# Design review: a helical minibinder against a bacterial SPOR domain

The target is a bacterial SPOR domain-containing protein, and the sequence used here may be one domain of it. SPOR domains are best known for binding peptidoglycan, the bacterial cell wall polymer.

Target: MPDAVKSRYVIQLERPGERVDMEFVRALLGGTGVELDAEYGPVPVNPGLGRFVVRGFASPEARALAERIPGIKFFADARQQPVD

The binder is a 94-residue helical minibinder.

Starting design: PSKKIEKIAKKLKKLIVEIVRIYEETPDEEEADKKAEKIKKKIVKSVPKAEAMEIMIELAKLFDEDPEYADNYIAGSILYGYAFTFRDIAKEAQ

Predicted structure:
């Protein structure tokens, strides 16, 4: 294969009733091939619904496997805003 | 949430909706980035560091409550990209 085609994504996890930390996320996405960015941990966007986002890199194959997991959605990672 | 949090989140929702419309109307991503640049800077400048994560959570709720944007992929991409930006802003207050 030529250089791996991995894209950066924001990955939404919606897991009501779960304690969503990076250990949980790694266990949930383990085996998919998604490379997680652990720098920030999961970021809460609606913690009452168990909704958090993480950032990661994935090939199309890794994304497809991960998207089959209940509560997982991938979004294109919008360009980060400069901290000016 | 406090009235301050709600007011800022409502302002930011309007600004993000402007960005969503730019990306919906502008097929060339580089051109869309240029059109959205000043709005993106205004968003960051509008976020007080101490309340950044509370504002992020309120902002996400406002988008969830809006049927026009709740399932909009472009809106989700832009909104959730800001989750990490707001986390960075909050860290500067610590």

The site is a strand surface with loops at its edges. Target residues V10, V43, V45, V53, V54 and F75 give it a greasy centre. Q12 and R51 add polar and charged groups, Y40 sits on one side, and the stretch from A76 to D84 runs along another. The starting design covers this mostly with helix 4. There, Y73 and S77 hydrogen-bond to the target's backbone at A76, Y80 packs across the strands and hydrogen-bonds to Q12, F84 packs among the valines, and R87, D88 and K91 meet Y40. Helix 3 adds M53, I57 and A60, plus a salt bridge from D64 to R51. Helix 2 contributes D33 and K40.

Structures and binding effects alike are computed, not measured, and any of them may be mistaken. Each variant below is compared with the reference, meaning the best design so far.

## 1. K61->E

The predicted interface score for K61->E is about equal to that of the reference, which stays in place. K61, on helix 3, only grazes the target's N46, and E61 makes no lasting contact at all. Y80 picks up a hydrogen bond to R51 in the model. The likely reason for the small effect is that this side chain does little at the interface with either charge.

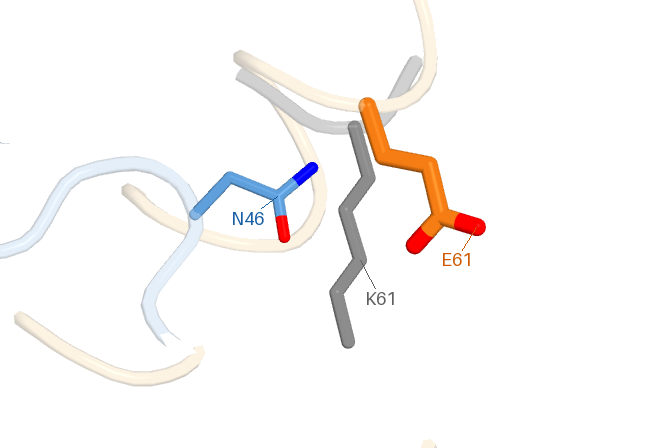
K61->E on the binder near target residue N46, with the old side chain in gray, the new one in orange and the target in blue. Only one of the repeated predictions is pictured each time, with dashes for its possible hydrogen bonds; the description keeps to bonds found in a majority of the models.

## 2. Y73->A/Y82->K

Of the two, the reference is predicted to be much the better binder, and it is kept. On helix 4, Y73 packs on F75 and A76 and hydrogen-bonds to the backbone of A76; A73 keeps only a faint touch on F75. K82 gains a salt bridge with the target's D84, where Y82 had no steady contact. The new charge pair evidently does not make up for the rest, and losing the aromatic ring and hydroxyl at 73 is a plausible cause, though the two substitutions are not separated.

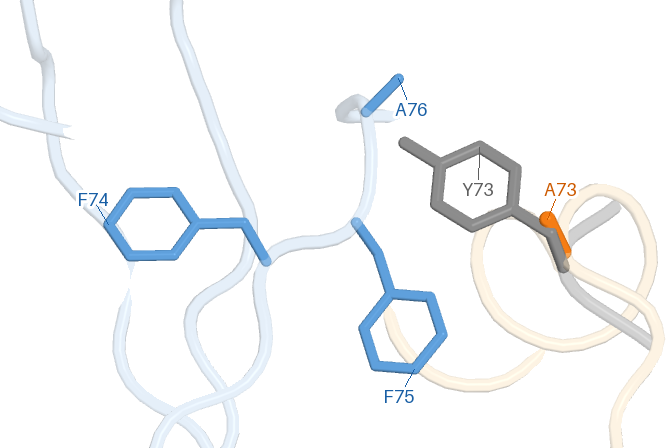
Y73->A on the binder, beside target residues F74, F75 and A76.

## 3. A60->L/S77->H/R87->M

This triple substitution is predicted to be strongly unfavorable for binding, so none of it is carried forward. In the reference, A60 packs on V45, S77 hydrogen-bonds to the backbone of A76, and R87 both packs on Y40 and hydrogen-bonds to its backbone. The variant has no reliable modelled pose, so its new contacts cannot be read. Methionine cannot replace arginine's hydrogen bond, which may be part of the loss, but the three changes cannot be told apart.

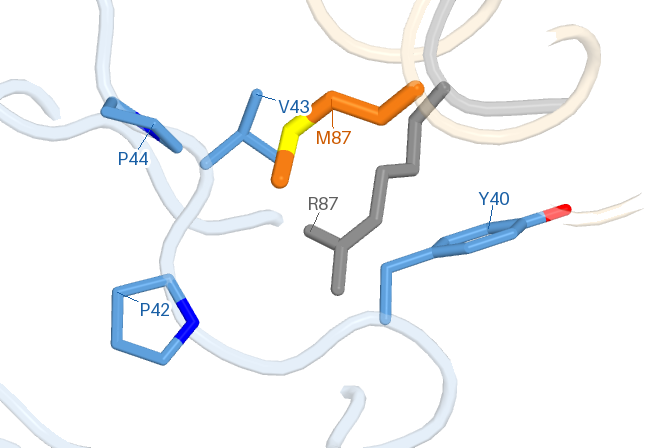
R87->M on the binder, laid onto the earlier design's pose, near target residues Y40, P42, V43 and P44.

## 4. D64->A/S77->I/F84->W

Basically, this variant pushes predicted binding sharply downward, and the reference holds. D64 forms a salt bridge with R51, S77 hydrogen-bonds to the backbone of A76, and F84 packs on V10, V43, V53, V54 and R55. Again the model settles on no trustworthy arrangement for the new side chains. Alanine at 64 has no charge to offer R51, which fits the direction of the result, but the contacts do not show which substitution matters most.

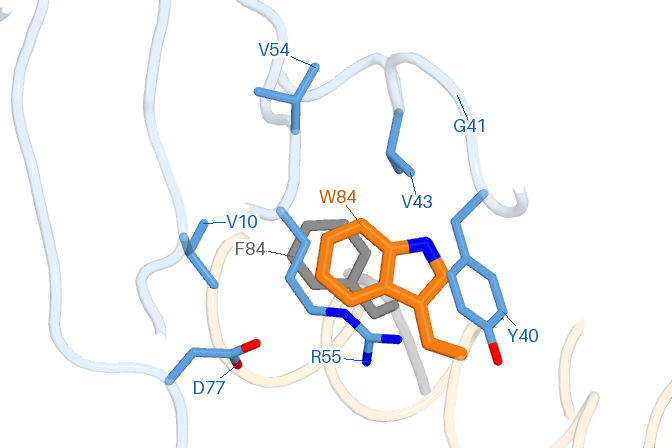
F84->W on the binder, with target residues V10, Y40, G41, V43, V54, R55 and D77.

## 5. K40->E/G76->A/F84->P

The predicted outcome of these three substitutions is a large loss of binding to the target, and they are dropped. K40 packs on Q81 from helix 2, G76 lightly meets F75, and F84 fills the valine-lined patch. The variant's pose is too uncertain to interpret. Proline is a poor fit within a helix and lacks phenylalanine's ring, so F84->P is a reasonable suspect, though not an isolated one.

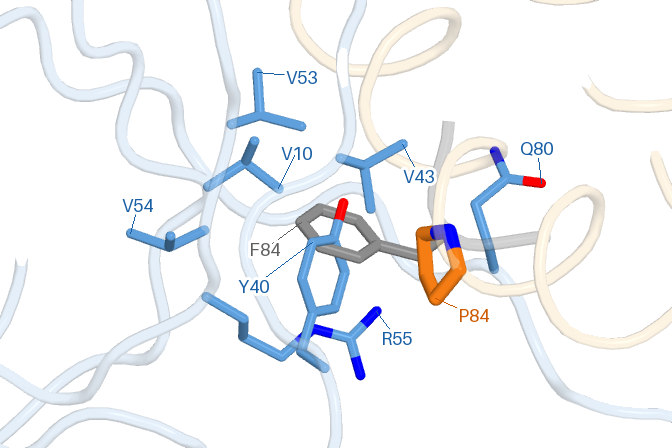
F84->P on the binder, near target residues V10, Y40, V43, V53, V54, R55 and Q80.

## 6. I57->E/F84->Y/D88->E

The predicted interface score for this variant is far worse than that of the reference, which remains. I57 packs on P47, while E57 merely brushes V45 and P47. Y84 keeps R55 and adds Y40 but no longer packs on the valines. E88 loses D88's hydrogen bond to Y40. New packing by K41 on Q81 and I89 on V83 does not compensate. Placing charge or extra polarity against greasy target residues probably hurts, but the shares of blame are unknown.

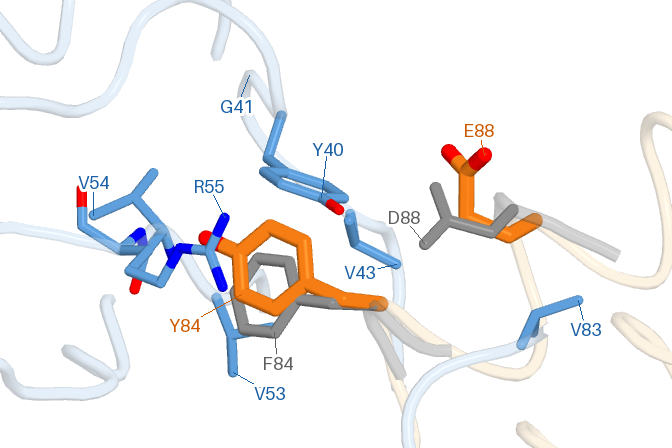
F84->Y and D88->E on the binder, with target residues Y40, G41, V43, V53, V54, R55 and V83.

## 7. G76->I

Of the reference and the G76->I variant, the better predicted binder is the variant, and I76 is carried forward. G76 has no side chain and only lightly meets F75; I76 packs on that ring. S77 loses its hydrogen bond to the backbone of A76, yet the balance is still favorable. The likely reason is added greasy contact with an aromatic target residue, and here a single substitution accounts for the change.

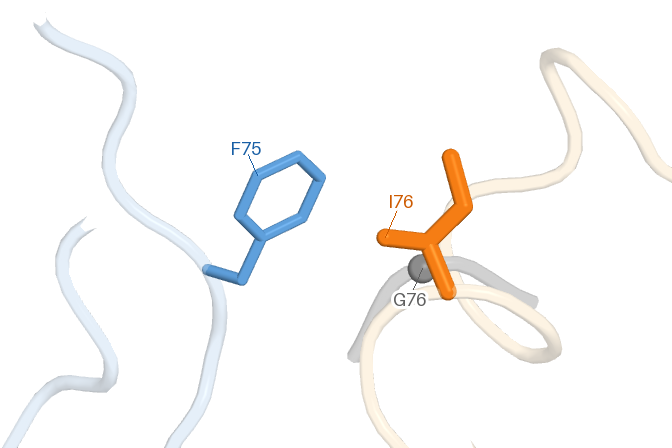
G76->I on the binder, facing target residue F75.

## 8. D64->Q/S77->A/A83->S

This combination is predicted to be unfavorable for binding, and the reference keeps D64, S77 and A83. Q64 only skims R51, where D64 holds a salt bridge. Positions 77 and 83 keep the same light contacts as before. Elsewhere, Y73 no longer packs on A76, nor K91 on Y40. Glutamine is neutral and cannot pair with arginine's charge, which is the clearest change at the substituted positions, although the trial does not isolate it.

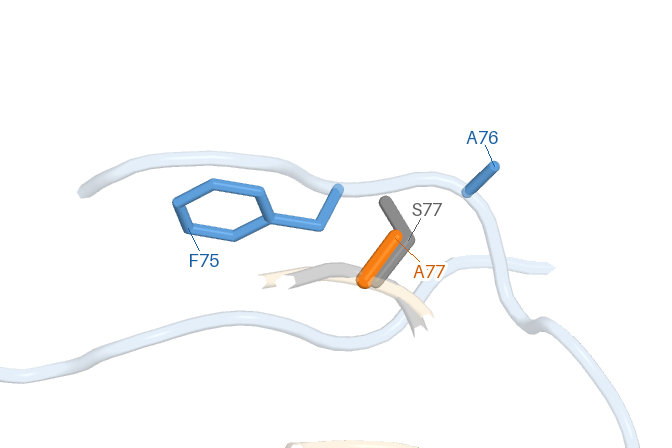
S77->A on the binder, beside target residues F75 and A76.

## 9. Y80->F

Basically, Y80->F pushes predicted binding downward, and Y80 stays. Both side chains pack on V10, Q12, V45, V53 and F75. The one listed difference is the hydrogen bond to Q12, which phenylalanine cannot make because it lacks the hydroxyl. That loss is the likely reason, and the comparison is clean.

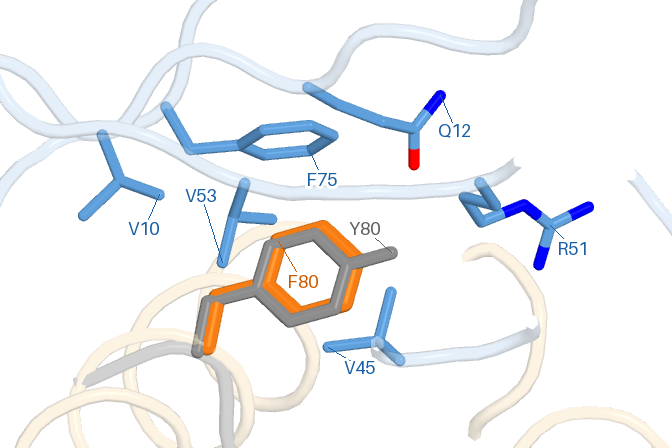
Y80->F on the binder, among target residues V10, Q12, V45, R51, V53 and F75.

## 10. A60->G/Y82->W

The predicted outcome of A60->G/Y82->W is a gain in binding to the target, and both substitutions join the reference. G60 gives up packing on V45 for light contact with V45 and N46. The binder's Y82 packs on the target's P82; W82 instead packs on and hydrogen-bonds to Q80. E37, on helix 2, now packs on P82 and V83 and hydrogen-bonds to the backbone of V83, while K91 loses Y40. The new contacts at Q80 and around E37 probably outweigh the losses, but the two substitutions share the credit.

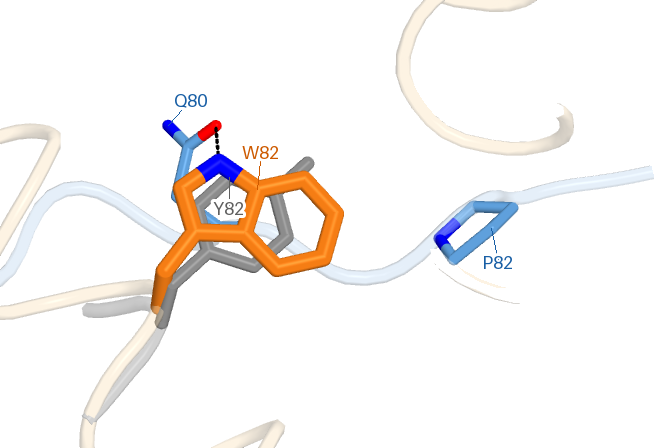
Y82->W on the binder, near target residues Q80 and P82.

## 11. Y73->L/I78->M

The predicted interface score for this pair is far worse than that of the reference, so Y73 and I78 stay. L73 only grazes F75 and has no group to hydrogen-bond to the backbone of A76. M78 touches Q80 more weakly than I78 does. E37 also loses its contacts with P82 and V83, while D64 gains a hydrogen bond to N46. Losing the polar group at 73 is a likely contributor, with the role of 78 unresolved.

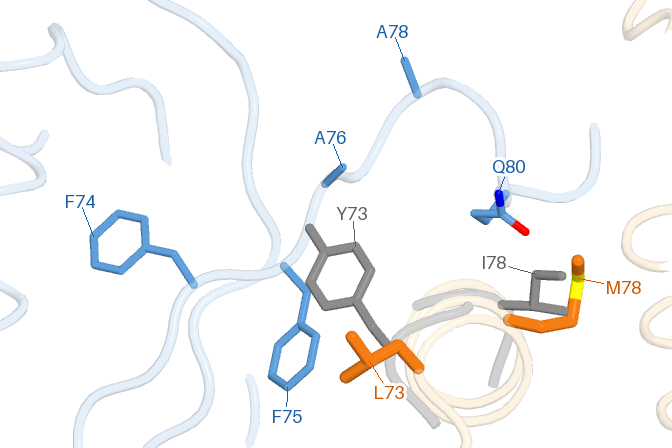
Y73->L and I78->M on the binder, with target residues F74, F75, A76, A78 and Q80.

## 12. M56->Y/Y73->H/F84->E

Between this variant and the reference, the reference is predicted to be much the better binder, and nothing changes. M56 lightly touches P44 and V45, Y73 holds F75 and the backbone of A76, and F84 packs on V10, Y40, V43, V53, V54 and R55. No dependable pose emerges for the replacements. A charged glutamate in place of F84 would suit the valines badly, which may explain much of the drop, but this remains an inference.

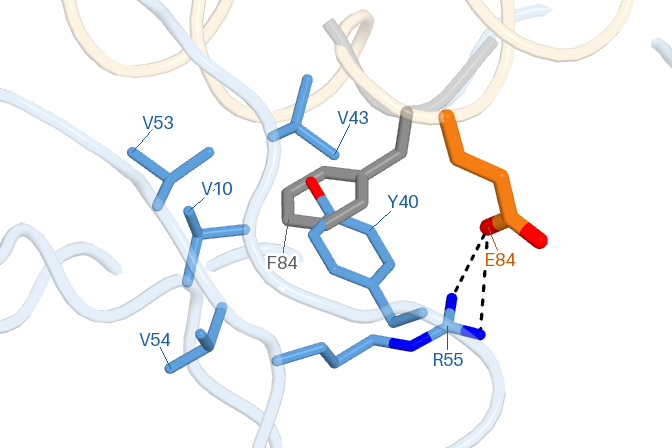
F84->E on the binder, against target residues V10, Y40, V43, V53, V54 and R55.

## 13. G60->Y/S77->I/I78->S

These substitutions together are predicted to be highly unfavorable for binding, and all three are left out. Y60 packs on V45, N46 and R51 and hydrogen-bonds to R51, and I77 packs on F75, A76 and A78. Against that, S78 barely reaches Q80, I57 no longer packs on P44, and D64 loses its salt bridge with R51. The added contacts seem to cost established ones, so more contact is not automatically better.

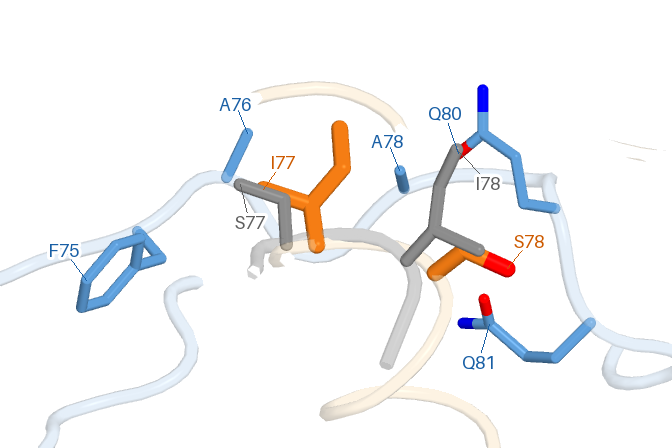
S77->I and I78->S on the binder, with target residues F75, A76, A78, Q80 and Q81.

## 14. I78->G

Basically, I78->G pushes predicted binding downward, and I78 is retained. I78 packs on Q80; G78 leaves only slight contact with A78, Q80 and Q81. I19, Y23 and K40 move onto Q80, but E37 loses P82 and V83. Removing the whole side chain is the likely root of the loss, since this is the only substitution.

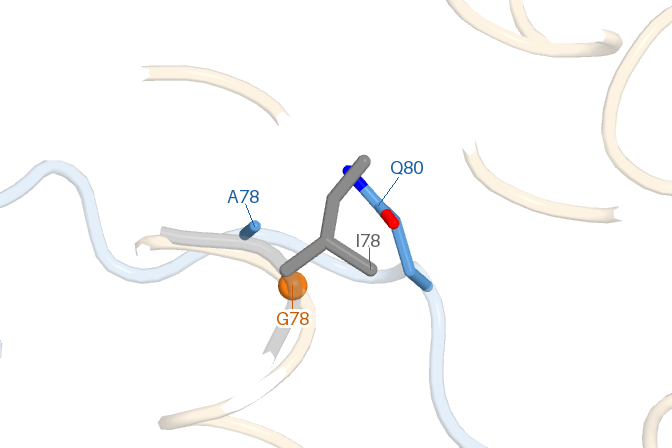
I78->G on the binder, beside target residues A78 and Q80.

## 15. T85->I/D88->K/K91->I

The predicted outcome of this triple is a gain in binding to the target, and all three substitutions are carried forward. T85 hydrogen-bonds to the backbone of Q80; I85 packs on Q80 and Q81 instead. K88 still packs on Y40 but lacks D88's hydrogen bond to it. I91 packs on Y40, where K91 only brushed E39. S77 regains its hydrogen bond to the backbone of A76, and F84 stops packing on Y40. Extra greasy surface at 85 and 91 is a plausible reason, with the three effects unseparated.

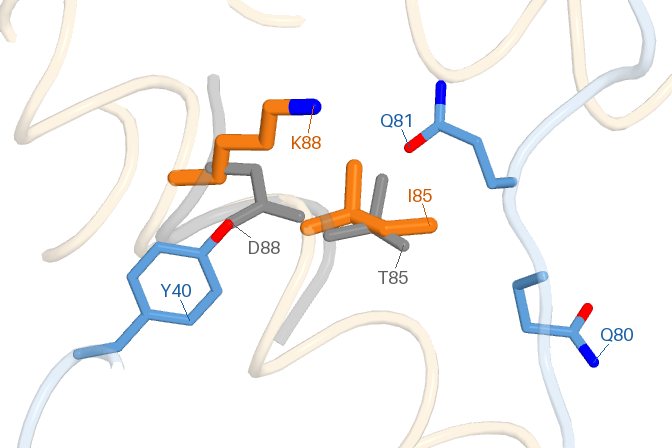
T85->I and D88->K on the binder, near target residues Y40, Q80 and Q81.

## 16. I78->L

The predicted interface score for I78->L is far worse than that of the reference, which keeps I78. L78 only skims A78 and loses Q80. E29 and D33 gain salt bridges with R79, but E37 and S77 lose their hydrogen bonds to the target's backbone, and K41 leaves P82. Leucine is as greasy as isoleucine, so side-chain shape may matter here; the contacts do not fully explain so large a drop.

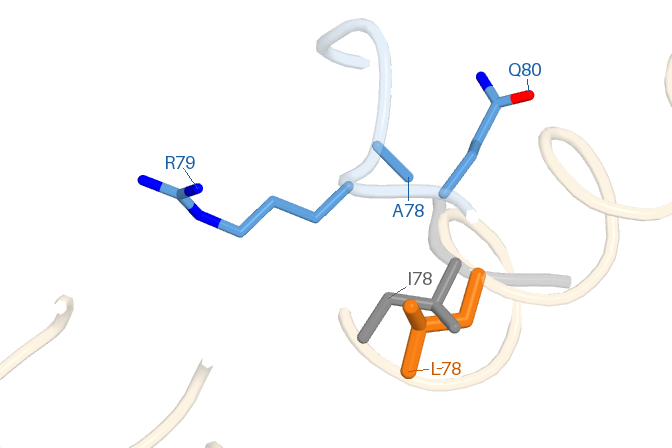
I78->L on the binder, with target residues A78, R79 and Q80.

## 17. Y73->R

Of the reference and the Y73->R variant, neither is predicted to be the better binder, and Y73 stays. R73 still packs on F75 and hydrogen-bonds to the target's backbone, now at F74 rather than A76. It also sits near R63, a like charge, and S77 loses its hydrogen bond to A76. Keeping both packing and a backbone hydrogen bond probably offsets those costs.

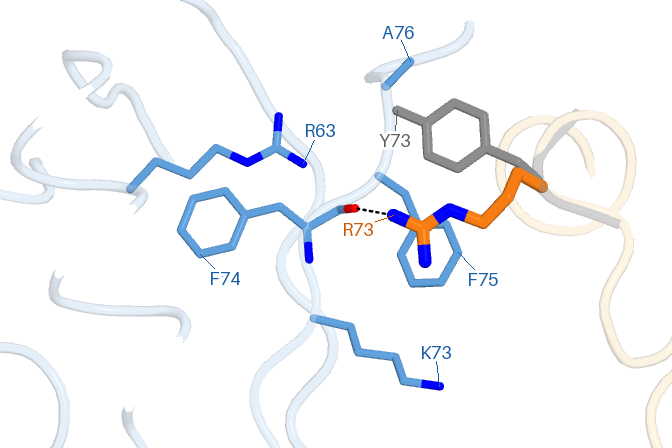
Y73->R on the binder, near target residues R63, K73, F74, F75 and A76.

## The overall best

The best design is the reference after T85->I/D88->K/K91->I, which also carries G76->I and A60->G/Y82->W. It is predicted to bind far better than the starting design, with a confidently modelled interface.

Final design: PSKKIEKIAKKLKKLIVEIVRIYEETPDEEEADKKAEKIKKKIVKSVPKAEAMEIMIELGKLFDEDPEYADNYIAISILYGWAFIFRKIAIEAQ

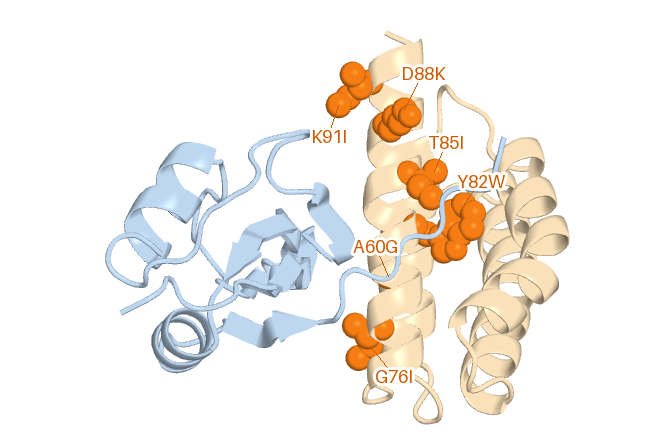
The whole final complex, with the target in pale blue, the binder in pale orange and the side chains that differ from the start as orange spheres.

## What this target wants from a binder

The predictions favor a helix 4 that matches the strand surface closely. Y80 is the best-supported polar and aromatic position: it needs its ring over the strands and its hydroxyl for Q12. Position 76 favors a greasy isoleucine against F75. Position 78 favors isoleucine specifically, since glycine and leucine each lose on their own. Position 73 needs a side chain that both covers F75 and hydrogen-bonds to the target's backbone; tyrosine and arginine manage this, while the variants with alanine, leucine or histidine all fall far behind, though always with other changes.

F84 is best kept as phenylalanine among the valines, since every variant replacing it loses heavily, again never alone. With similar doubt, the predictions favor an acid at 64 for R51, a small residue at 60, serine at 77, a greasy residue at 57 for P47, and arginine at 87 for Y40. Tryptophan at 82, isoleucine at 85 and 91, and lysine at 88 arrive in favorable combinations, so their separate worth is unknown. Position 61 looks tolerant.

What to avoid is charge against the greasy centre, loss of hydrogen bonds to the target's backbone without replacement, and bulk that gains contacts locally while disturbing others, such as the D64 salt bridge.